# Mutating a nanobody against a STAS/SEC14 domain-containing protein

The nanobody in this study covered a largely helical surface of a STAS/SEC14 domain-containing protein from Flavobacteriaceae. A short segment near the target's N-terminus lay there beside a helix from near its C-terminus, presenting a mixture of aromatic, polar and acidic side chains. All structures and binding outcomes were computed, and none was checked by experiment.

Target sequence: MKVVESSLFTHVVSSYSIVNGTVYFFENYYILEMTEGANVTFDNSRDLLELVNKHYGENQQFGIISNRVNSYSSNILDSDKFILHHKNAVGKAVVTYSKNSSINFELESHFCKLNKKEFNSLYEAIHWIEDLLNINRKTAV

Starting nanobody: QVQLVESGGGLVQPGRSLRLSCAASGYSSRFAFGAWYRQAPGKQRELVASILSRLPPIYADSVKGRFTISRDNGKNTVYLQMNSLKPEDTAVYYCNVDDSEYWGQGTQVTVSS

The predicted pose of the binder on its target:
């Protein structure tokens, strides 16, 4: 389900067209949808990284949701570069809709050190991200 | 499997109030998104109000200032307080949570003198 086709769209804070797709910012997380056939690299993602810094800065924790409604390729070896520019990220939820996307998620997880989890629903991804954003607090008695 | 049960509809005169409730069951955790929709005869289902997490609710222009959506954090329940009801509010009201594929039976609201 694309963000624009979901009930989430009315609650988007801001959205931007970027080189590799579209990004939808919420208060404490963003949802990223890549264009069909995009070839994502660290170097061609500078526009996304600038927007993320504009919206959250260096001190606000946030979540990342990758909504894989389209097929795209990425340089797995760039994963460490992305992590260094997402120091405030609490985790990355990946929403998949096909077995091929699910297989790609497992392969990518071996090369990425960010706390990552796969889902088949945007709302389950949001639940997980929101739980992570609360978990960095001390446990109440 | 998600199940949605709407209640609180009825026949009322213009200017009166009703409170709708939506019980959501079959969840392993809390829902993030709750909304109320309505469908009048011969019309498409339209969004009335929605709430996402702790963000301010969003309302259709036709109900702003008269209707209030809320949720119970301790229960998987969504509410719609409907004040100053008008004949044009007559519809079957449906709730949905987290864009569920499953819909309830809805609850009929009829506003007539």
């Amino acid at each position: 389900m694309k963000v624009v086709e979901s009930s989430l769209f009315t609650h988007v804070v801001s959205s931007y067209s970027i080189v590799n797709g579209t990004v939808y910012f919420f208060e404490n997380y963003y949802i990223l949808e890549m264009t069909e056939g995009a070839n994502v690299t660290f170097d061609n993602s500078r526009d996304l990284l600038e927007l993320v810094n504009k919206h959250y800065g260096e001190n606000q924790q946030f979540g990342i949701i990758s909504n894989r409604v389209n097929s795209y390729s990425s340089n797995i070896l760039d994963s460490d570069k992305f992590i260094l520019h997402h120091k405030n990220a609490v985790g990355k939820a990946v929403v998949t809709y096909s077995k091929n996307s699910s297989i790609n998620f497992e392969l990518e997880s071996h090369f990425c050190k960010l706390n990552k989890k796969e889902f088949n629903s945007l709302y389950e991804a949001i639940h997980w991200i929101e739980d992570l954003l609360n978990i960095n607090r001390k446990t109440a008695v | 499997q998600v199940q949605l049960v709407e209640s609180g509809g009825g026949l009322v005169q213009p200017g009166r109030s009703l409170r709708l409730s939506c019980a959501a069951s079959g969840y392993s955790s809390r829902f993030a998104f709750g909304a109320w929709y309505r469908q009048a005869p011969g019309k498409q289902r339209e969004l009335v109000a929605s709430i996402l997490s702790r963000l301010p609710p969003i309302y259709a222009d036709s109900v702003k200032g008269r209707f209030t959506i809320s949720r119970d954090n301790g229960k998987n329940t969504v509410y719609l307080q409907m004040n100053s009801l008008k004949p044009e509010d007559t519809a079957v009201y449906y709730c949905n949570v987290d864009d569920s594929e499953y819909w309830g039976q809805g609850t009929q609201v009829t506003v007539s003198s």

Residues are numbered sequentially along each chain, without an antibody numbering scheme. In the starting model, the binder's CDR2 loop lay against target Leu8, Thr10, His11 and Phe26, while CDR3 met target Ser7 and Tyr123. CDR1 reached both parts of the surface. A script chose the mutations, and each variant was built on and compared with the parent sequence, meaning the best design up to that point.

## 1. I58L and D98L

Binder Ile58, in CDR2, packed against target Thr10 and His11. Asp98, in CDR3, rested on target Tyr123 and hydrogen-bonded to His127. Replacing both with leucine greatly reduced predicted affinity, and the variant was dropped.

No reliable binding pose emerged. Leucine cannot make the aspartate's hydrogen bond, and it branches differently from isoleucine, so either mutation could have been responsible.

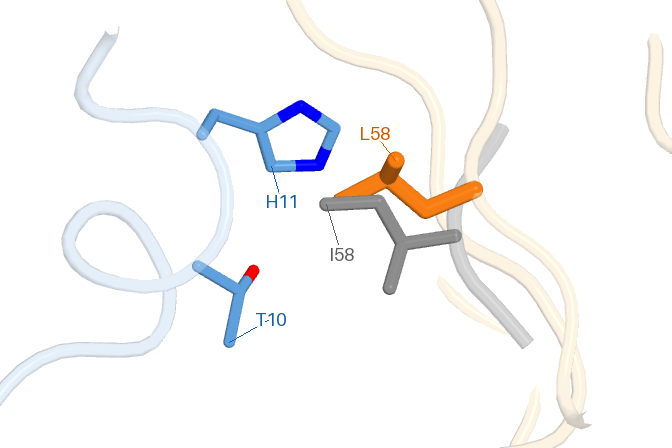
I58L is shown beside target Thr10 and His11, with the old side chain in gray, the new one in orange and target residues in blue. These views use one predicted model apiece and draw its polar contacts as dashes; the text goes by what most predictions agree on, which may be fewer bonds.

## 2. F33L

Binder Phe33, in CDR1, sat against target Ser7, His11 and Tyr123. F33L made the modelled nanobody stickier toward the target, and this variant became the parent sequence.

Leu33 still met target Ser7 and Tyr123 but exchanged His11 for Leu8. A smaller, more flexible hydrophobic side chain probably fitted between these residues more easily than a rigid ring.

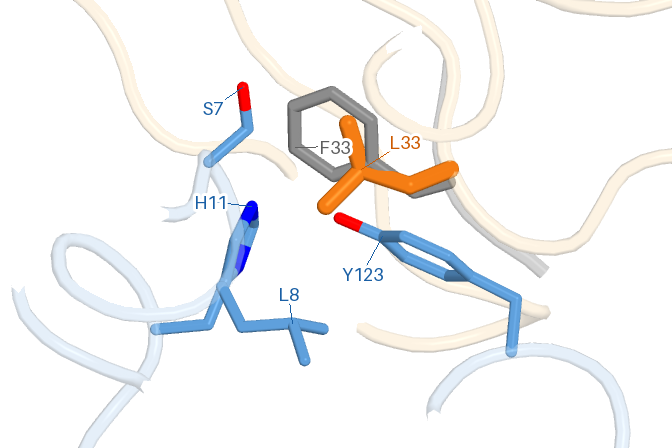
F33L is shown with target Ser7, Leu8, His11 and Tyr123.

## 3. P57T

Binder Pro57, in CDR2, had no persistent contact with the target. With P57T, predicted affinity was lower than that of the parent sequence, which was kept.

Thr57 made no lasting contact either, so contacts did not explain the loss. Proline restricts the backbone, and removing it may have loosened the loop with nothing gained in return.

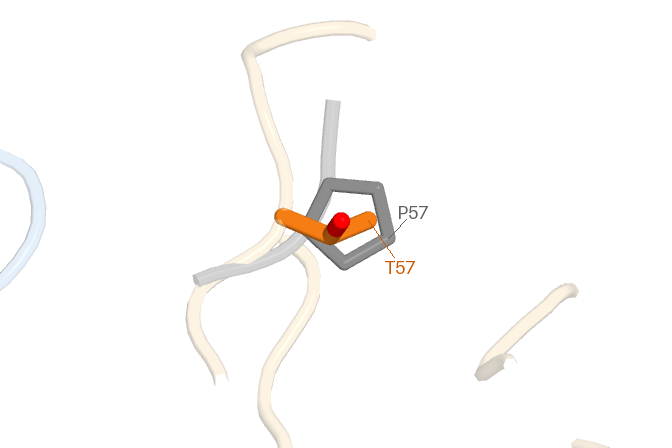
P57T is shown with no target residue near enough to be drawn.

## 4. I58S and D98N

In the current parent sequence, Ile58 leaned on target His11 and Asp98 on target Tyr123. Together, I58S and D98N were predicted to weaken binding and were not adopted.

Asn98 stayed against target Tyr123. Ser58 touched Thr10 instead of His11, and binder Ser50 gained a hydrogen bond to that threonine. Lost packing against the histidine was a plausible cause, although this variant alone could not separate the mutations.

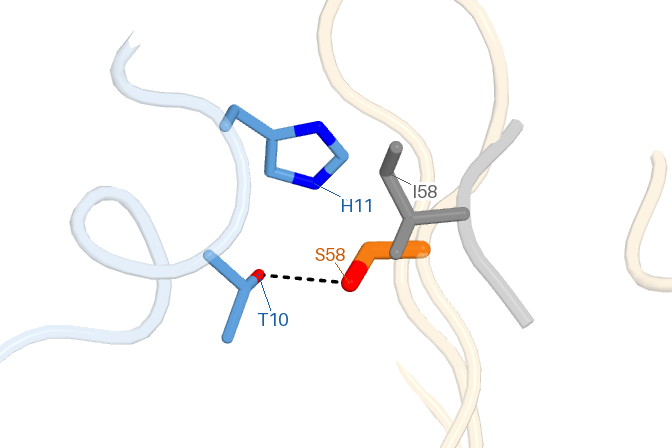
I58S is shown with target Thr10 and His11.

## 5. S50Q and D99W

Binder Ser50, in CDR2, hydrogen-bonded to target His11. Asp99, in CDR3, lay against target Met1, Ser6, Ser7 and Tyr123, hydrogen-bonding to the tyrosine and to both the backbone and side chain of Ser7. For S50Q with D99W, computed binding was far lower, and the parent sequence stood.

The variant could not be placed on the target with confidence. Both mutations enlarged small polar residues, so crowding and broken hydrogen bonds were likely at either site.

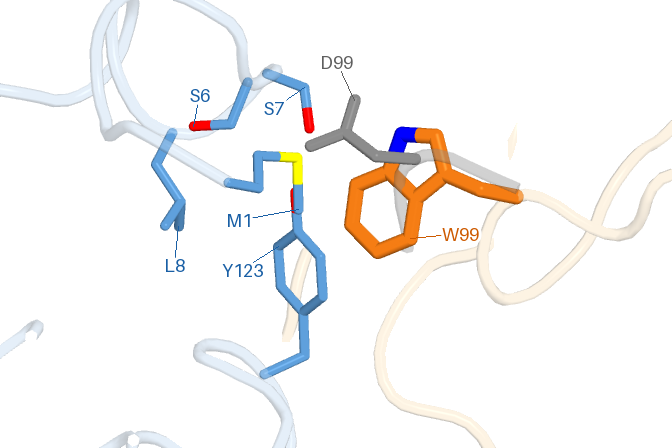
D99W is shown with target Met1, Ser6, Ser7, Leu8 and Tyr123.

## 6. I58S

This variant changed only binder Ile58, which packed against target His11. The I58S substitution reduced predicted affinity and was set aside.

Ser58 only grazed target Thr10 and His11, and the hydrogen bond from binder Ser50 to Thr10 reappeared. That bond apparently could not compensate for the hydrocarbon surface removed from the histidine ring. I58S was therefore enough to account for the loss in variant 4.

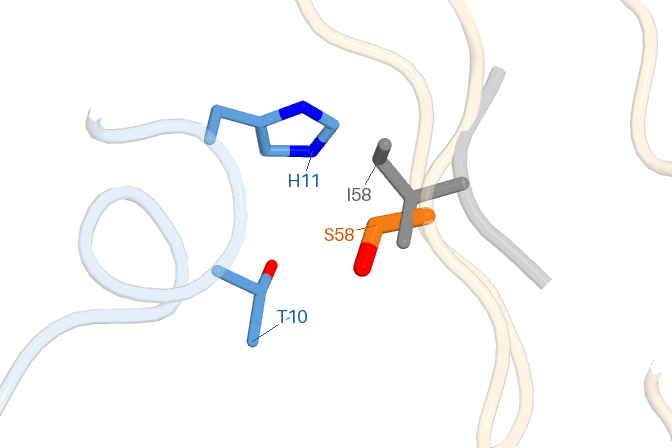
I58S is shown next to target Thr10 and His11.

## 7. L33R and S50R

Binder Leu33 nestled among target Ser7, Leu8 and Tyr123, while Ser50 hydrogen-bonded to target His11. L33R and S50R rendered the modelled binder much less sticky, and neither was retained.

No convincing complex formed. Arginine is long and costly to bury without an acidic partner, and the target residues that these positions touched offered none. The damage could not be assigned to one mutation.

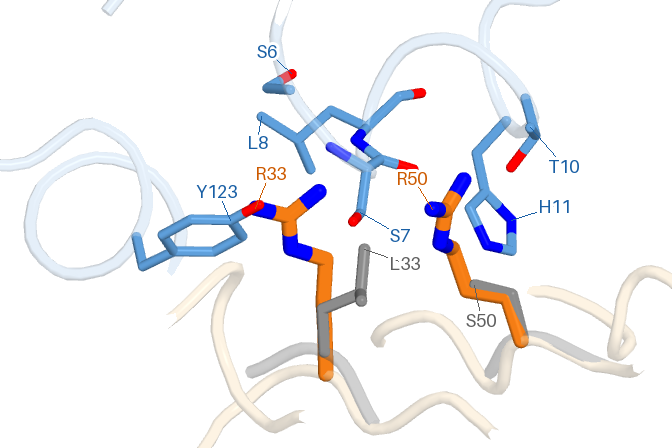
L33R and S50R are overlaid on the parent sequence's pose, near target Ser7, Leu8, Thr10, His11 and Tyr123.

## 8. S50M and D99S

Here S50M replaced the binder serine bonded to target His11, and D99S shortened the aspartate bonded to target Ser7 and Tyr123. The variant's computed affinity was far below that of the parent sequence, so it was discarded.

Its pose was uncertain. Methionine lacks serine's hydroxyl, while a serine at position 99 probably could not bridge the aspartate's partners. Either change might have sufficed.

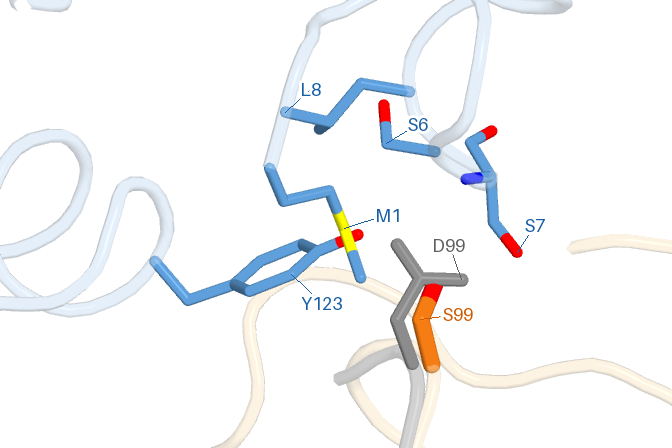
D99S is overlaid on the parent sequence's pose, with target Met1, Ser6, Ser7, Leu8 and Tyr123.

## 9. D98M

Binder Asp98, which rested against target Tyr123, was changed to methionine. D98M was predicted to weaken binding severely and went no further.

The model gave no dependable pose. Although methionine often packs well on aromatic rings, this position seemed to need a short polar side chain. That reading also fitted the leucine in variant 1 and the apparently tolerated asparagine in variant 4.

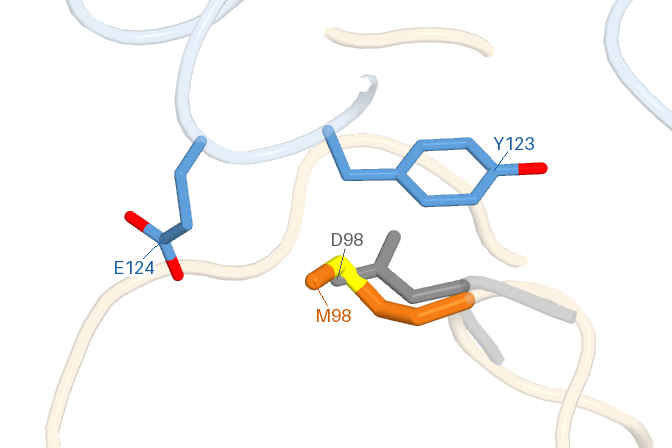
D98M is shown with target Tyr123 and Glu124.

## 10. L55I and I58M

In the binder's CDR2, Leu55 brushed target Glu27 and Ile58 packed against target His11. For L55I with I58M, predicted binding was lower, leaving the parent sequence in place.

Both new side chains packed on target His11, but binder Arg54 came close to target Arg137. Repulsion between these positive charges may have contributed, as may the greater flexibility of methionine. Neither mutation was tested alone.

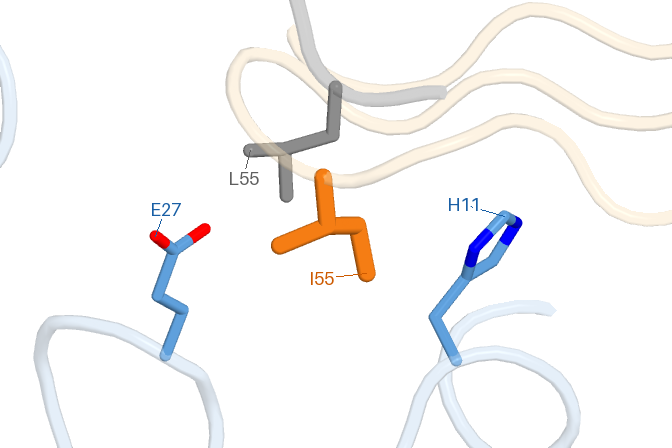
L55I is shown with target His11 and Glu27.

## 11. D99Y

Binder Asp99, the hydrogen-bonding partner of target Ser7 and Tyr123, was the only residue changed here. The D99Y substitution sharply reduced predicted affinity and was rejected.

No well-defined pose remained. A tyrosine ring presumably could neither fit the space nor reproduce the carboxylate's bonds. Since serine also lacks that carboxylate, and tryptophan is bulkier still, position 99 could have explained variants 5 and 8 as well.

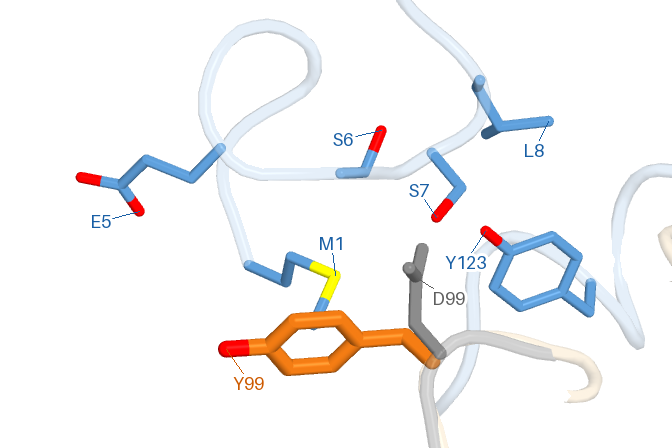
D99Y is overlaid on the parent sequence's pose, with target Met1, Glu5, Ser6, Ser7, Leu8 and Tyr123.

## 12. L33V

Binder Leu33 contacted target Ser7, Leu8 and Tyr123. L33V left the modelled nanobody about as sticky as before, and leucine was kept.

Val33 reached only target Leu8, yet the lost contacts carried no clear cost. A modestly sized aliphatic side chain seemed to matter more here than the exact set of neighbours.

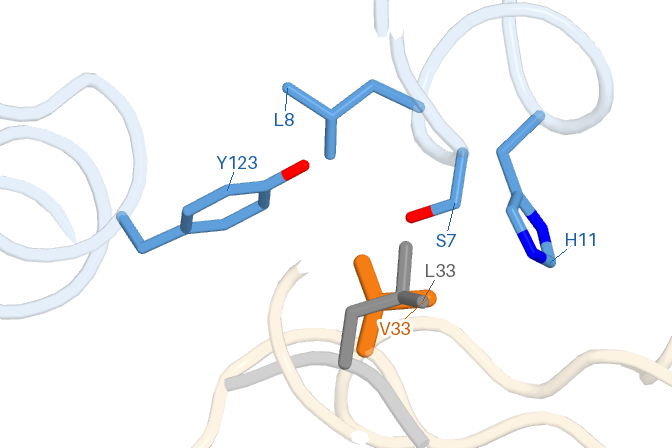
L33V is shown with target Ser7, Leu8, His11 and Tyr123.

## 13. P56N and P57T

Neither Pro56 nor Pro57, in the binder's CDR2, made sustained contact with the target. With P56N and P57T, predicted affinity was higher, and this variant became the parent sequence.

Asn56 packed against target His11 and formed hydrogen bonds with it that involved both side-chain and backbone atoms, while Thr57 just brushed it. Binder Leu33 moved from target Leu8 to His11, and Asp99 lost touch with target Met1.

Unlike proline, asparagine can donate hydrogen bonds from both its backbone and its side chain. Since P57T alone had been unfavorable, Asn56 probably drove the gain, though it may have needed the freer backbone beside it.

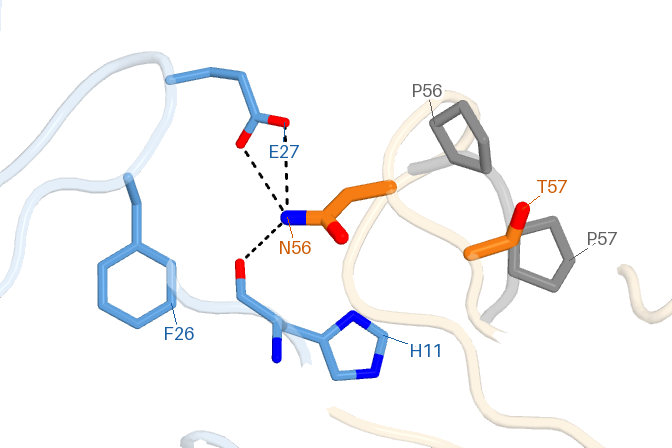
P56N and P57T are shown with target His11, Phe26 and Glu27.

## 14. F31I and D98N

Binder Phe31, in CDR1, had no regular target contact, and Asp98 lay against target Tyr123. F31I with D98N was predicted to strengthen binding, and both were carried into the new parent sequence.

Ile31 lightly touched target His127, Asn98 stayed on Tyr123, and binder framework residue Arg71 gained a salt bridge to target Glu130. Asparagine preserved a short polar shape while shedding a negative charge, which may have suited the nearby target Glu124. The credit could not be divided between the mutations.

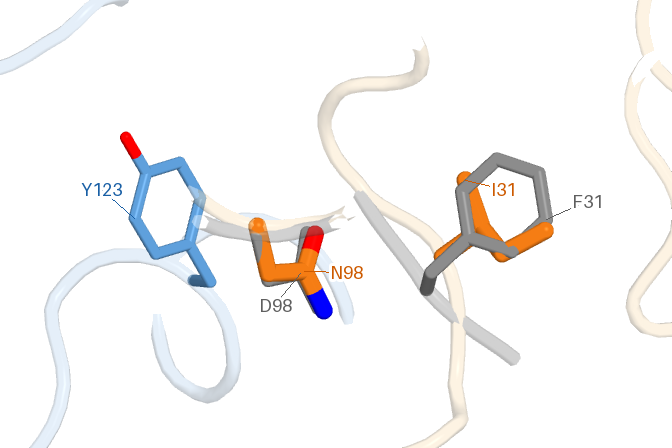
D98N and F31I are shown with target Tyr123.

## 15. S53G and I58S

In CDR2, binder Ser53 skimmed target Glu27 and Ile58 still packed on target His11. For S53G with I58S, computed binding was lower, and the pair was not kept.

Gly53 lay loosely by target Glu130 and Asn136, and Ser58 by Thr10 and His11. Binder Tyr37 gained a hydrogen bond to target Ser7, and Asp99 regained Met1. However, binder Leu33 left target His11 and the Arg71 salt bridge disappeared. Reduced packing around the histidine again seemed a likely cause, with glycine's share unknown.

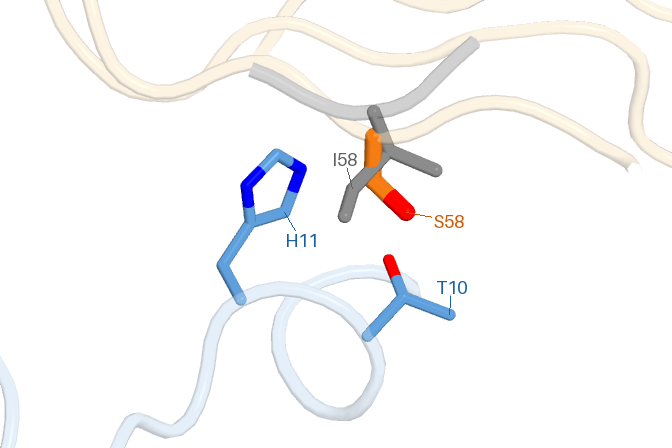
I58S is shown alongside target Thr10 and His11.

## 16. R30P and I58S

Binder Arg30, in CDR1, rested on target His127, and Ile58 on target His11. The combined R30P and I58S substitutions reduced predicted affinity and were abandoned.

The nanobody shifted on the target. Pro30 still met target His127, and Ser58 hydrogen-bonded to Thr10. Binder Ser29, Tyr37 and Ser53 gained contacts with target Glu124, Ser7 and Glu130, respectively. These apparently did not make up for losing the Arg71 salt bridge, Leu33's packing on target His11 and Asn56's bond to that histidine's backbone.

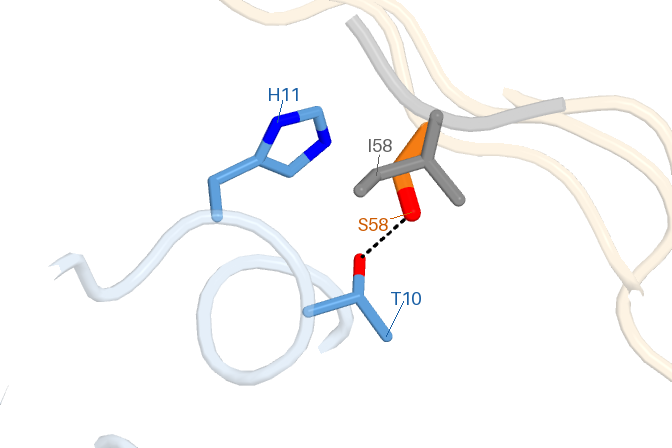
I58S is shown near target Thr10 and His11.

## 17. R30P and N56S

Binder Arg30 lay against target His127, while Asn56 packed against and hydrogen-bonded to target His11 and Glu27. R30P with N56S made the modelled binder less sticky, so the parent sequence was retained.

Pro30 stayed on target His127. Ser56 still touched and bonded to His11 but lost the backbone-mediated bonds and the contact with Glu27. Binder Leu33 also left His11, while Ser29 and Ser53 again engaged target Glu124 and Glu130. Serine was probably too short to replace asparagine fully, although R30P may have contributed.

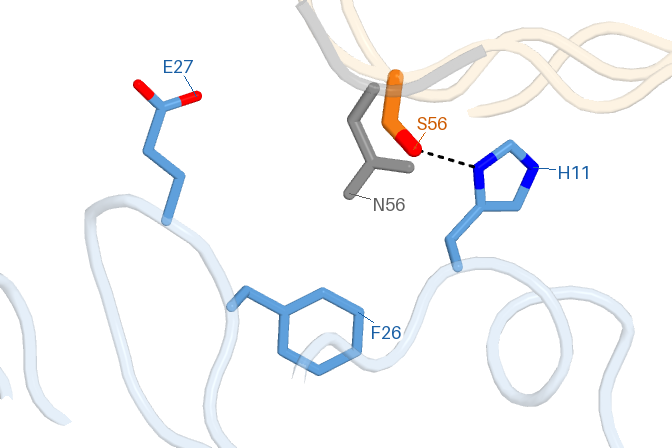
N56S is shown with target His11, Phe26 and Glu27.

## 18. L33N and I51Y

Binder Leu33 packed against target Ser7, His11 and Tyr123, and Ile51, in CDR2, only grazed His11. With L33N and I51Y, predicted affinity fell far below that of the parent sequence, and both were discarded.

Asn33 kept only target Tyr123, and Tyr51 remained marginal to His11. Binder Ala32 lost target Ile126, and Asn56 lost its backbone-mediated bonds to His11, despite new contacts from binder Tyr37, Ser53 and Asp99. A polar amide may have suited position 33 poorly, or the bulky tyrosine may have distorted CDR2.

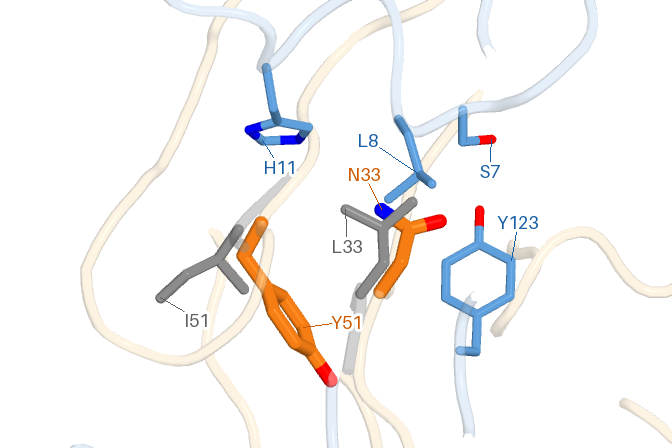
L33N and I51Y are shown with target Ser7, Leu8, His11 and Tyr123.

## The resulting design

The best design was variant 14, carrying F31I, F33L, P56N, P57T and D98N. Its interface was modelled with confidence, and its predicted binding was far better than that of the starting nanobody.

Final nanobody: QVQLVESGGGLVQPGRSLRLSCAASGYSSRIALGAWYRQAPGKQRELVASILSRLNTIYADSVKGRFTISRDNGKNTVYLQMNSLKPEDTAVYYCNVNDSEYWGQGTQVTVSS

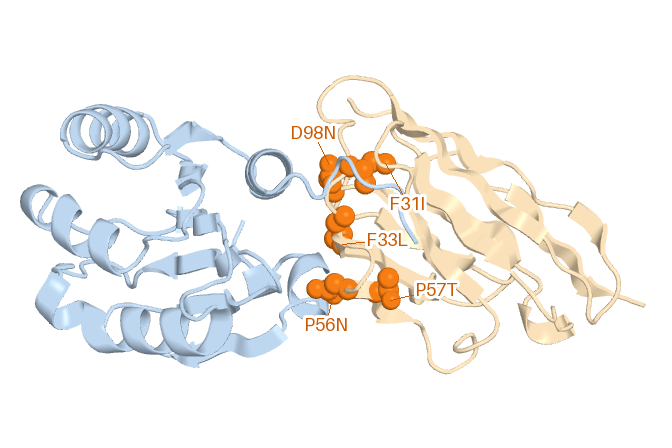
The final complex is shown with the target in pale blue, the binder in pale orange and the side chains that differ from the start as orange spheres.

## What this target wants from a binder

The predictions favored a binder that enclosed target His11 with both packing and hydrogen bonds. Binder Leu33, Leu52 and Ile58 supplied hydrophobic surface, while Ser50 and Asn56, the latter introduced with Thr57, supplied polar partners. Position 33 did best with leucine or valine, and position 58 with isoleucine.

Around target Ser7 and Tyr123, the models favored short polar side chains: aspartate at binder position 99, and asparagine or aspartate at 98. At the edge of the site, binder Arg30 rested on target His127, and framework residues Arg71 and Asn73 engaged target Glu130 and Asn136, although their individual contributions were not isolated.

The clearest changes to avoid were serine at binder position 58, methionine at 98, tyrosine at 99, and P57T without P56N. Larger residues at 50, polar or charged residues at 33 and proline at 30 also accompanied predicted losses, but only in combination with other mutations. New contacts elsewhere did not rescue variants that loosened the modelled hold on target His11.